# Side-chain replacements in a minibinder to a Nocardioides acetyltransferase

The target was an acetyltransferase (GNAT) family protein from Nocardioides.

Target sequence: MPPPPDPAPDPAPVLRLVRVGYGHPDAVRLVEEVQQEYVLRYGSPDVTPLDPLMFEPPTGSFFVGYRDAPDGTADAVATGAWRRVDLPVLGVTRTAELKRMYVSPRAQRAGHARTMLAALEADAAAYGAEAMVLETGVRQPEAIALYRSVGYVAVPDFGHYAGDALSRCYGRLLDPALAAAAPEGSRTA

Starting binder sequence: MSAESRREEAEEERRLFDRFVERYSAEIRGYSKDDLERLLRVFSLTLSIEGSEGERRIERLIE

Predicted structure:
């Protein structure tokens, strides 16, 4: 009688979110990985000009997501950020833009993008944002599916790629109650 | 785009870079060589500052 099959794979590890400065070496490493993914997927890096300090509280935040191993080591596998843009959208004016969403290929298909998105929404709401907006390319169908699944809707084009046929913009109103779910450190005011 | 407008944009990009280096100088002093090279690559793409110029600016600002 053959031995029983191996048990199902371990459940996806919990993603531990840490707000960091954009100059944190784990943040820089992951941002550079994103540029390499852009080259592989789109044939060019993301050339959107950005103020590197825009992801500083209270007008922004940058997070790194870690997977902790049982031996105490931590693997930085995800990023996400928001910044104030205050574009009028969906009937409100205090708006944040989602930026730098990334999950390393080694950690994909574990719900980490959804986890990061929820934390960014809560963090932005804790800083007074009434809506989250984003721009994404039509060649990112997994990202578009995620945003639609949590209630993002199409909004007028904005930003660097406004008017580009390969660009789409989405937005979602943020319930003020989300502030209570914000990551550690967001509730100090 | 006029030559004046290109010059103004380049000046703003250098100001943003220098502010970043000043803000994160403690972290940057602790960078490995690989970390520094990654930072310079990111900035060449986001602020259009050539890596060798970025390296010279970091050396000047952190020295």
């Amino acid at each position: 009688m053959p031995p029983p099959p191996d048990p199902a794979p371990d459940p996806a590890p919990v993603l531990r979110l840490v707000r960091v400065g954009y100059g944190h070496p784990d943040a820089v490493r992951l941002v550079e990985e994103v540029q390499q993914e852009y080259v592989l997927r789109y044939g060019s890096p993301d050339v959107t000009p950005l103020d590197p300090l825009m992801f500083e509280p209270p007008t922004g935040s940058f997070f790194v997501g870690y997977r902790d191993a049982p031996d105490g080591t931590a693997d930085a596998v995800a990023t996400g950020a928001w910044r104030r843009v205050d574009l009028p959208v969906l009937g409100v004016t205090r708006t944040a833009e989602l930026k730098r969403m990334y999950v390393s290929p080694r950690a994909q298909r574990a719900g980490h993008a959804r986890t990061m998105l929820a934390a960014l929404e809560a963090d932005a709401a804790a800083y007074g944002a009434e809506a989250m907006v984003l721009e994404t390319g039509v060649r990112q169908p997994e990202a578009i599916a995620l945003y639609r699944s949590v209630g993002y809707v199409a909004v007028p084009d904005f930003g660097h790629y406004a008017g580009d046929a390969l660009s789409r913009c989405y937005g979602r109103l943020l319930d003020p109650a989300l502030a209570a779910a914000a990551p550690e450190g967001s509730r100090t005011a | 785009m006029s030559a004046e407008s290109r010059r103004e944009e380049a000046e703003e990009e250098r100001r943003l870079f220098d502010r970043f280096v000043e803000r994160y100088s403690a972290e940057i002093r602790g960078y490995s060589k690989d970390d520094l090279e990654r930072l310079l690559r990111v900035f060449s793409l986001t602020l259009s500052i050539e890596g060798s110029e970025g390296e010279r600016r970091i050396e000047r600002l952190i020295e």

All structures and binding outcomes described here were predicted by computation, and none was measured.

## Variant 1

The binder replacements p.Leu16Ala in helix 1 and p.Phe43Leu and p.Leu45Phe in helix 2 were together favored by the calculation over the starting design. The smaller Ala16 only grazed target Asp51, against which leucine had rested. Leu43 kept the contact with target Pro52, and Phe45 those with target Gln35 and Pro45.

Elsewhere, binder Val42 gained target Tyr22 and Val28, and binder Thr46 settled against target Leu50, while binder Tyr24 lost a hydrogen bond to the target backbone. Helix 2 may have seated better, but no single replacement could be credited. This variant became the parent, the design on which further replacements were made.

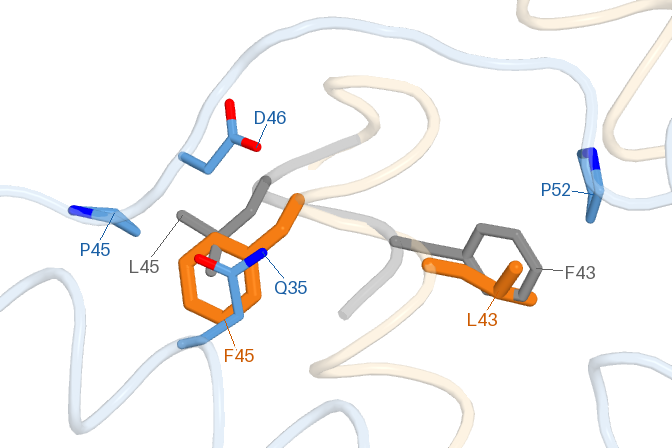
Binder p.Leu45Phe and p.Phe43Leu, with old side chains in gray, new ones in orange, and target Gln35, Pro45, Asp46 and Pro52 in blue. Here and below, any dashes link polar atoms that lie close in one sampled model; only those that persist from model to model count as bonds in the text.

## Variant 2

With p.Tyr24Ala in helix 1 and p.Ser48Val in a loop, predicted binding was far weaker than the parent's. Binder Tyr24 had lain against target Gly21 and Leu53 and hydrogen-bonded to Glu56, whereas binder Ser48 had no regular partner. The variant could not be placed reliably on the target. Removing the large ring was the likelier cause, though it was not tested alone.

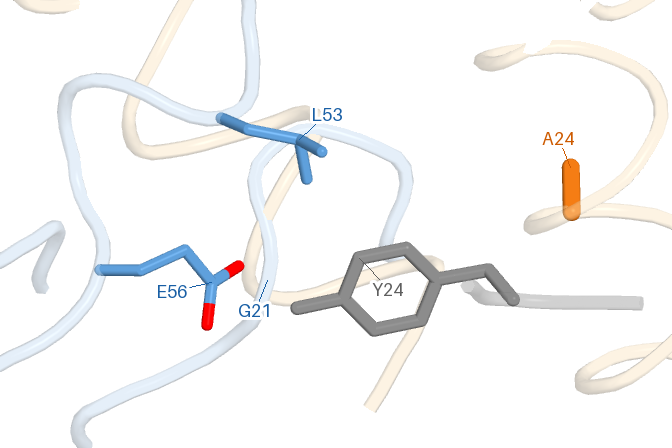
Binder p.Tyr24Ala, overlaid on the parent's pose, with target Gly21, Leu53 and Glu56.

## Variant 3

The pair p.Glu13Ile in helix 1 and p.Leu39Val in helix 2 was strongly disfavored, and no dependable complex emerged. In the parent, Glu13 had only brushed target Pro49, and Leu39 lay just within reach of target Gly23 and Val28. Such marginal contacts did not explain so large a loss.

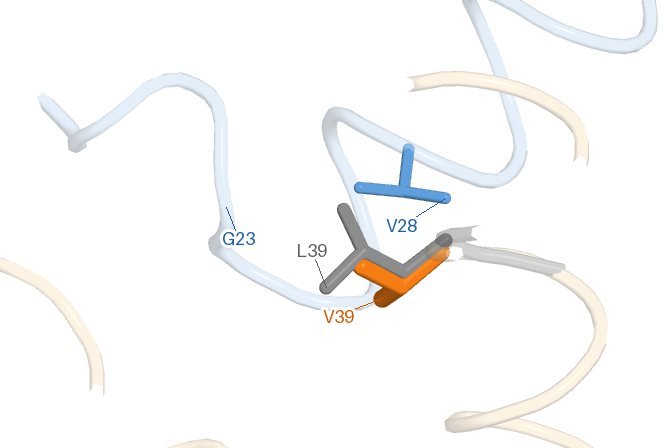
Binder p.Leu39Val beside target Gly23 and Val28.

## Variant 4

Combining p.Tyr24Met with the loop replacement p.Leu47Trp left predicted binding about unchanged, and the parent was retained. Met24 touched target Gly23 in place of the tyrosine's partners. Trp47 kept target Pro52 and added Asp51, while binder Val42 and Thr46 lost some packing. The hydrogen bond from position 24 to target Glu56 thus appeared dispensable here, although the tryptophan may have compensated.

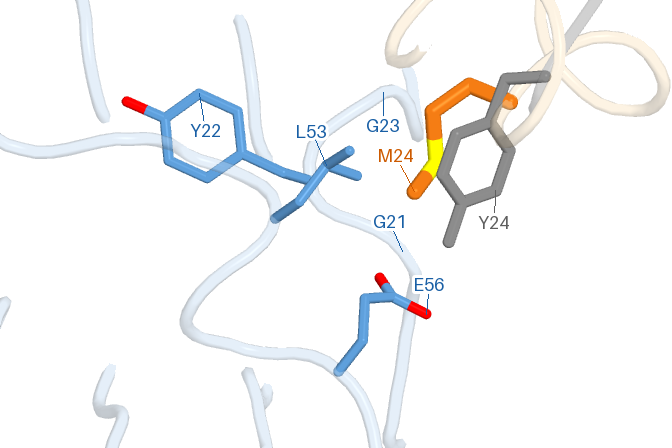
Binder p.Tyr24Met with target Gly21, Tyr22, Gly23, Leu53 and Glu56.

## Variant 5

The set p.Glu13Trp, p.Asp35Trp and p.Val42Asn made predicted binding much weaker, leaving the binder's placement uncertain. On the parent's helix 2, Asp35 had met target Pro25, and Val42 had nestled among target Tyr22, Val28, Val31 and Glu32. Burying a polar amide in that largely hydrophobic patch could be costly, but either tryptophan might also have contributed.

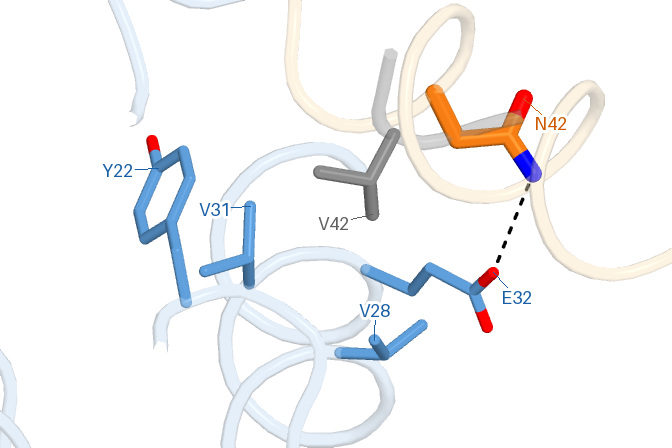
Binder p.Val42Asn among target Tyr22, Val28, Val31 and Glu32.

## Variant 6

A variant carrying p.Glu13Arg, p.Asp35Glu and p.Val42Leu was disfavored relative to the parent. Arg13 found no lasting partner, and Glu35 still met target Pro25. Leu42 retained target Tyr22, Val28 and Val31 but lost Glu32, and binder Arg38, a helical turn away, parted from target Val28. Leucine may have fitted less well than the compact valine, although its effect was not isolated.

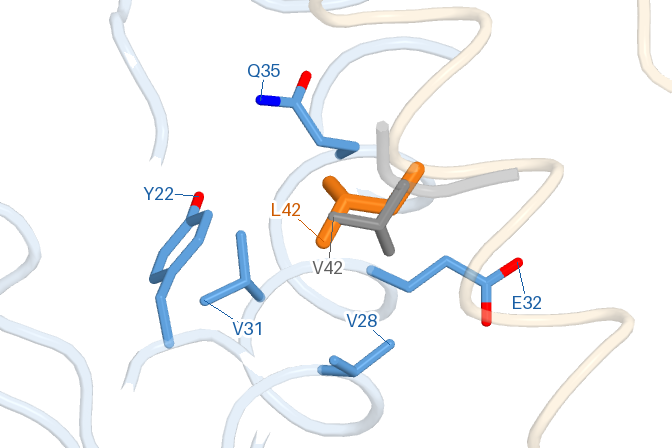
Binder p.Val42Leu with target Tyr22, Val28, Val31, Glu32 and Gln35.

## Variant 7

After p.Glu13Lys, p.Arg41Trp and p.Leu47Lys, predicted binding was far weaker. On helix 2, Trp41 lay against target Glu32 and Gln35 but could not replace the arginine's salt bridge to Glu32. Lys47 gave up the leucine's contact with target Pro52, and binder Arg19 lost its salt bridge to target Asp51. These losses apparently outweighed the gains, which included Lys13 against target Pro49 and a salt bridge from binder Asp35 to target Arg29.

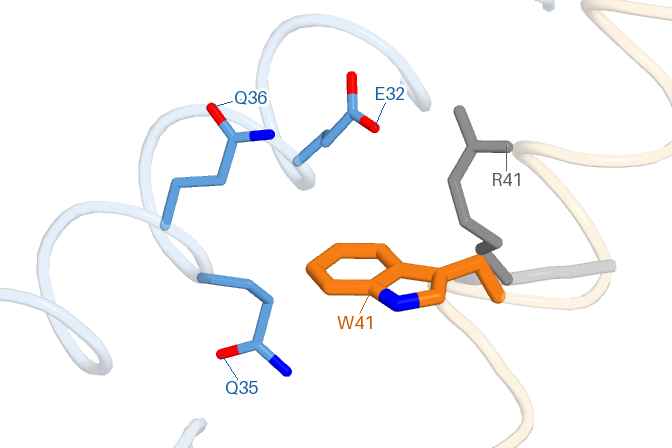
Binder p.Arg41Trp near target Glu32, Gln35 and Gln36.

## Variant 8

Together, p.Ala16Arg, p.Leu43Phe and p.Phe45Ile were heavily disfavored by the calculation. The binder shifted on the target. Arg16 reached target Pro49 and Pro52, and Phe43 spread over target Tyr22, Gly23 and Pro52, but Ile45 left target Gln35 and Pro45 and only skimmed Pro52. Binder Phe20 also lost target Gly23 and Leu53. New hydrogen bonds from binder Tyr24 to the target backbone seemingly did not make up for the displacement.

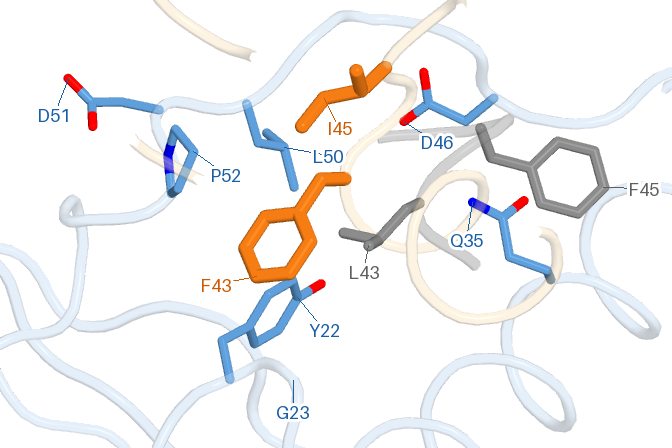
Binder p.Leu43Phe and p.Phe45Ile with target Tyr22, Gly23, Gln35, Leu50 and Pro52.

## Variant 9

Introducing p.Arg23Lys, p.Tyr24Lys and p.Tyr31Met greatly weakened predicted binding and gave no trustworthy bound structure. In the parent, Arg23 and Tyr24 had both engaged target Leu53 and Glu56, the arginine forming a salt bridge to the latter. Tyr31, in the loop between the binder's helices, had covered target Pro25 and hydrogen-bonded to the Gly23 backbone. Lysines offered charge suited to Glu56, but that may have counted for little against the loss of both rings.

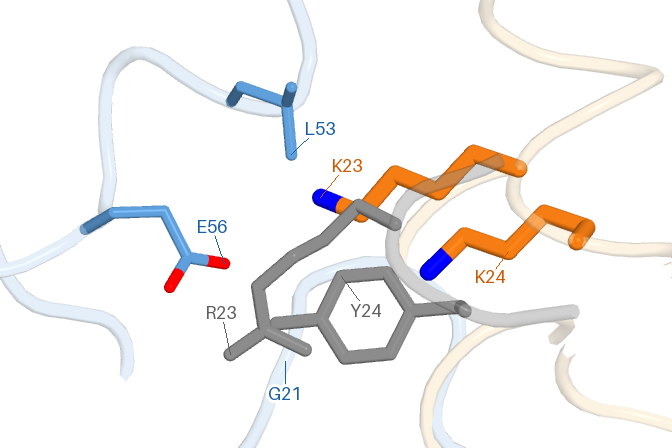
Binder p.Tyr24Lys and p.Arg23Lys, overlaid on the parent's pose, with target Gly21, Leu53 and Glu56.

## Variant 10

The replacements p.Glu13Leu, p.Val42Arg and p.Phe45Gln were strongly disfavored, and the new contacts could not be assigned. Arginine brought length and charge to the position that had faced target Val28 and Val31, while glutamine removed the ring beside target Gln35 and Pro45. The result was consistent with a need for nonpolar side chains on this face of helix 2.

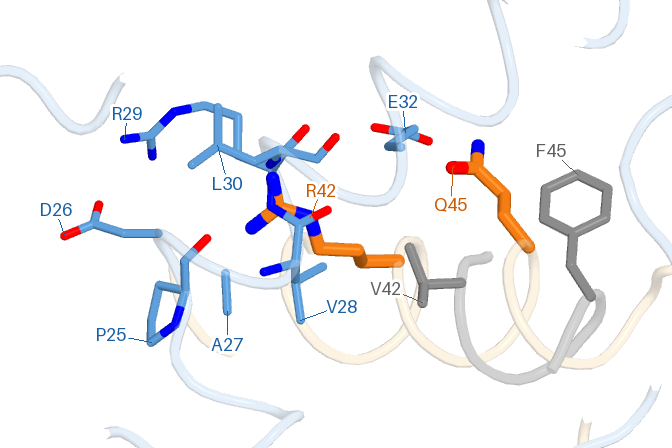
Binder p.Val42Arg and p.Phe45Gln, overlaid on the parent's pose, with target Pro25, Val28, Arg29 and Glu32.

## Variant 11

For p.Ala16Glu, p.Arg23Leu and p.Arg41Gln, predicted binding was much weaker, with no well-defined docking. Ala16 had sat at the edge of target Asp51, and the arginines had paired with target Glu56 and Glu32. Each replacement made the binder more negative opposite an acidic residue, so poorer charge matching was a plausible cause.

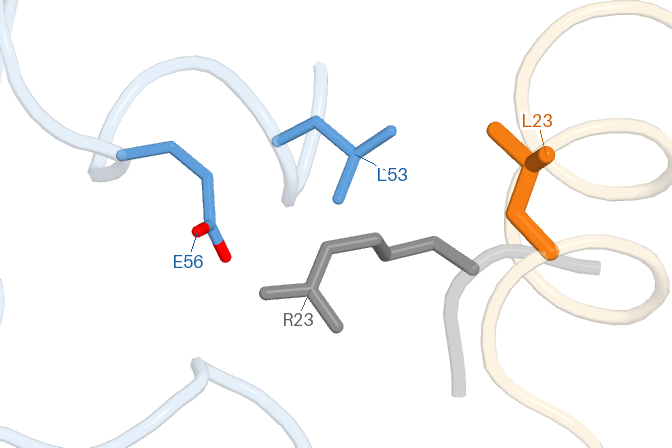
Binder p.Arg23Leu, overlaid on the parent's pose, with target Leu53 and Glu56.

## Variant 12

The combination of p.Phe20Ser, p.Thr46Tyr and p.Ser48Leu was disfavored by a wide margin, and its binding mode was unresolved. Phe20 on helix 1 had spanned target Tyr22, Gly23, Pro52 and Leu53, a surface too broad for serine. Thr46 on helix 2 had sat close enough to target Leu50 for their backbones to hydrogen-bond, perhaps leaving little room for tyrosine. Either change could have caused the loss.

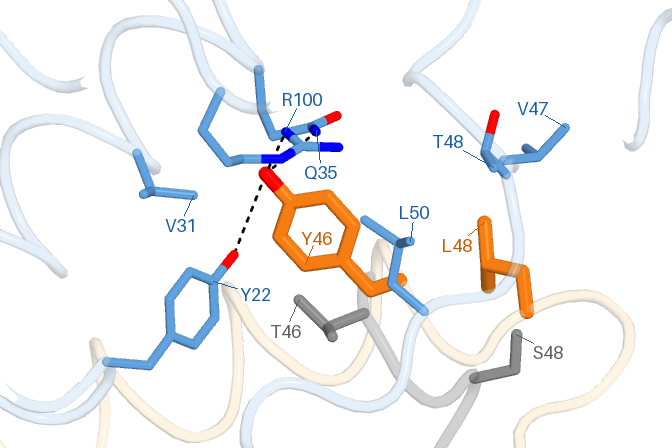
Binder p.Thr46Tyr and p.Ser48Leu with target Tyr22, Gln35, Val47, Thr48 and Leu50.

## Variant 13

With p.Phe45Ile and p.Thr46Asn at the end of helix 2, predicted binding was stronger, and this variant became the parent. Ile45 kept target Gln35 and Pro45 and added Val47. Asn46 stayed against target Leu50 and, in place of the backbone bond to it, hydrogen-bonded to the main chain of target Asp46 and Thr48. Binder Leu43 also gained target Tyr22.

An amide can both donate and accept hydrogen bonds, which probably suited the exposed backbone of this target loop. Its contribution could not be separated from that of the isoleucine.

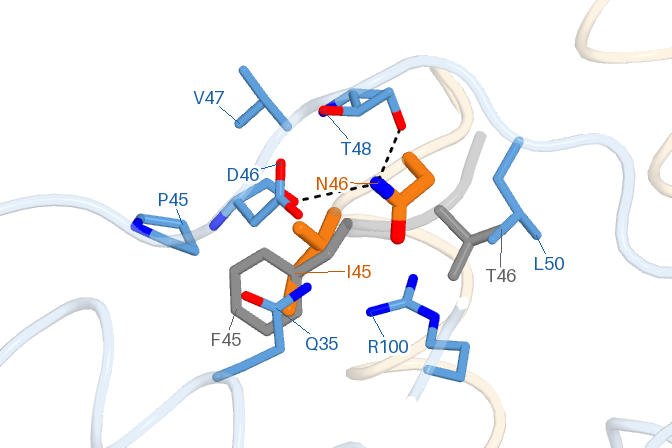
Binder p.Thr46Asn and p.Phe45Ile with target Gln35, Pro45, Asp46, Val47, Thr48 and Leu50.

## Variant 14

The set p.Ala16Asp, p.Leu43Phe and p.Ile49Val was favored over the new parent and carried forward. The broader Phe43 added target Gly23 to Tyr22 and Pro52. Binder Asn46 gained a hydrogen bond to target Gln35, and binder Asp35 a salt bridge to target Arg29, although binder Val42 lost target Tyr22. Asp16 lay against the similarly charged target Asp51, and binder loop position 49 remained without a consistent partner.

Phe43 and Ile45 had also occurred together in variant 8. That loss may therefore have reflected Arg16 or the absence of Asn46.

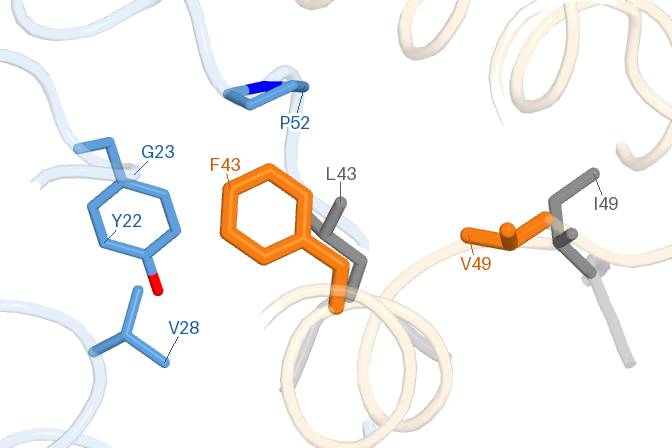
Binder p.Leu43Phe and p.Ile49Val with target Tyr22, Gly23, Val28 and Pro52.

## Variant 15

Adding p.Glu13Leu, p.Phe43Met and p.Leu47Ile made predicted binding far weaker, and no credible complex was obtained. Binder Phe43 and Leu47 had both met target Pro52, so a flexible chain and altered branching may have spoiled that fit. However, every variant that replaced binder Glu13 was disfavored. Its faint contact with target Pro49 did not explain this pattern, and it was never replaced alone.

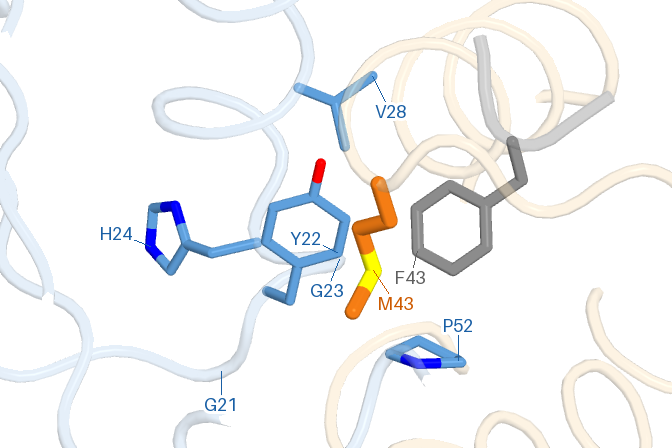
Binder p.Phe43Met, overlaid on the parent's pose, with target Tyr22, Gly23, Val28 and Pro52.

## What the predictions favored

Variant 14 was the best design, with far stronger predicted binding than the start and a confidently modelled interface. Its net replacements were p.Leu16Asp, p.Leu45Ile, p.Thr46Asn and p.Ile49Val, position 43 having returned to phenylalanine.

Final binder sequence: MSAESRREEAEEERRDFDRFVERYSAEIRGYSKDDLERLLRVFSINLSVEGSEGERRIERLIE

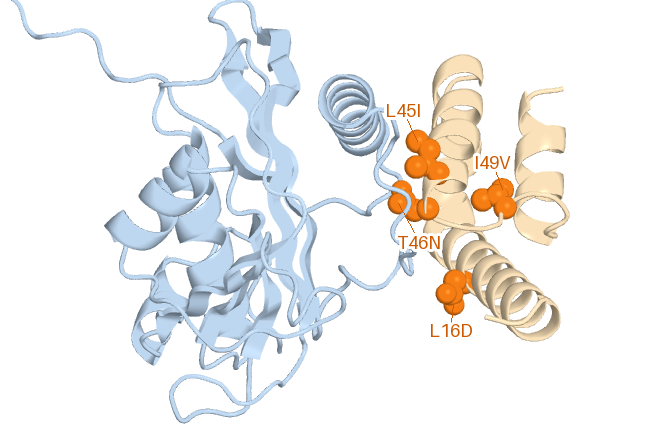
The final complex, with the target in pale blue, the binder in pale orange and side chains that differ from the start as orange spheres.

The predictions favored a nonpolar centre, with aromatic binder Phe20 and Phe43 over target Gly23 and Pro52 and binder Leu47 alongside. Helix 2 added a compact Val42 against target Val28 and Val31, and a branched Ile45 against target Pro45 and Val47.

Around this centre they favored polar anchors: binder Asn46 for the target's loop backbone, binder Arg23 and Arg41 for target Glu56 and Glu32, and binder Tyr31 for the target Gly23 backbone. Binder position 24 appeared to need a large, uncharged side chain.

The changes to avoid, each inferred from combined replacements, were polar or larger residues at binder position 42, small ones at 20 or 24, loss of the anchoring arginines and, more tentatively, replacement of Glu13.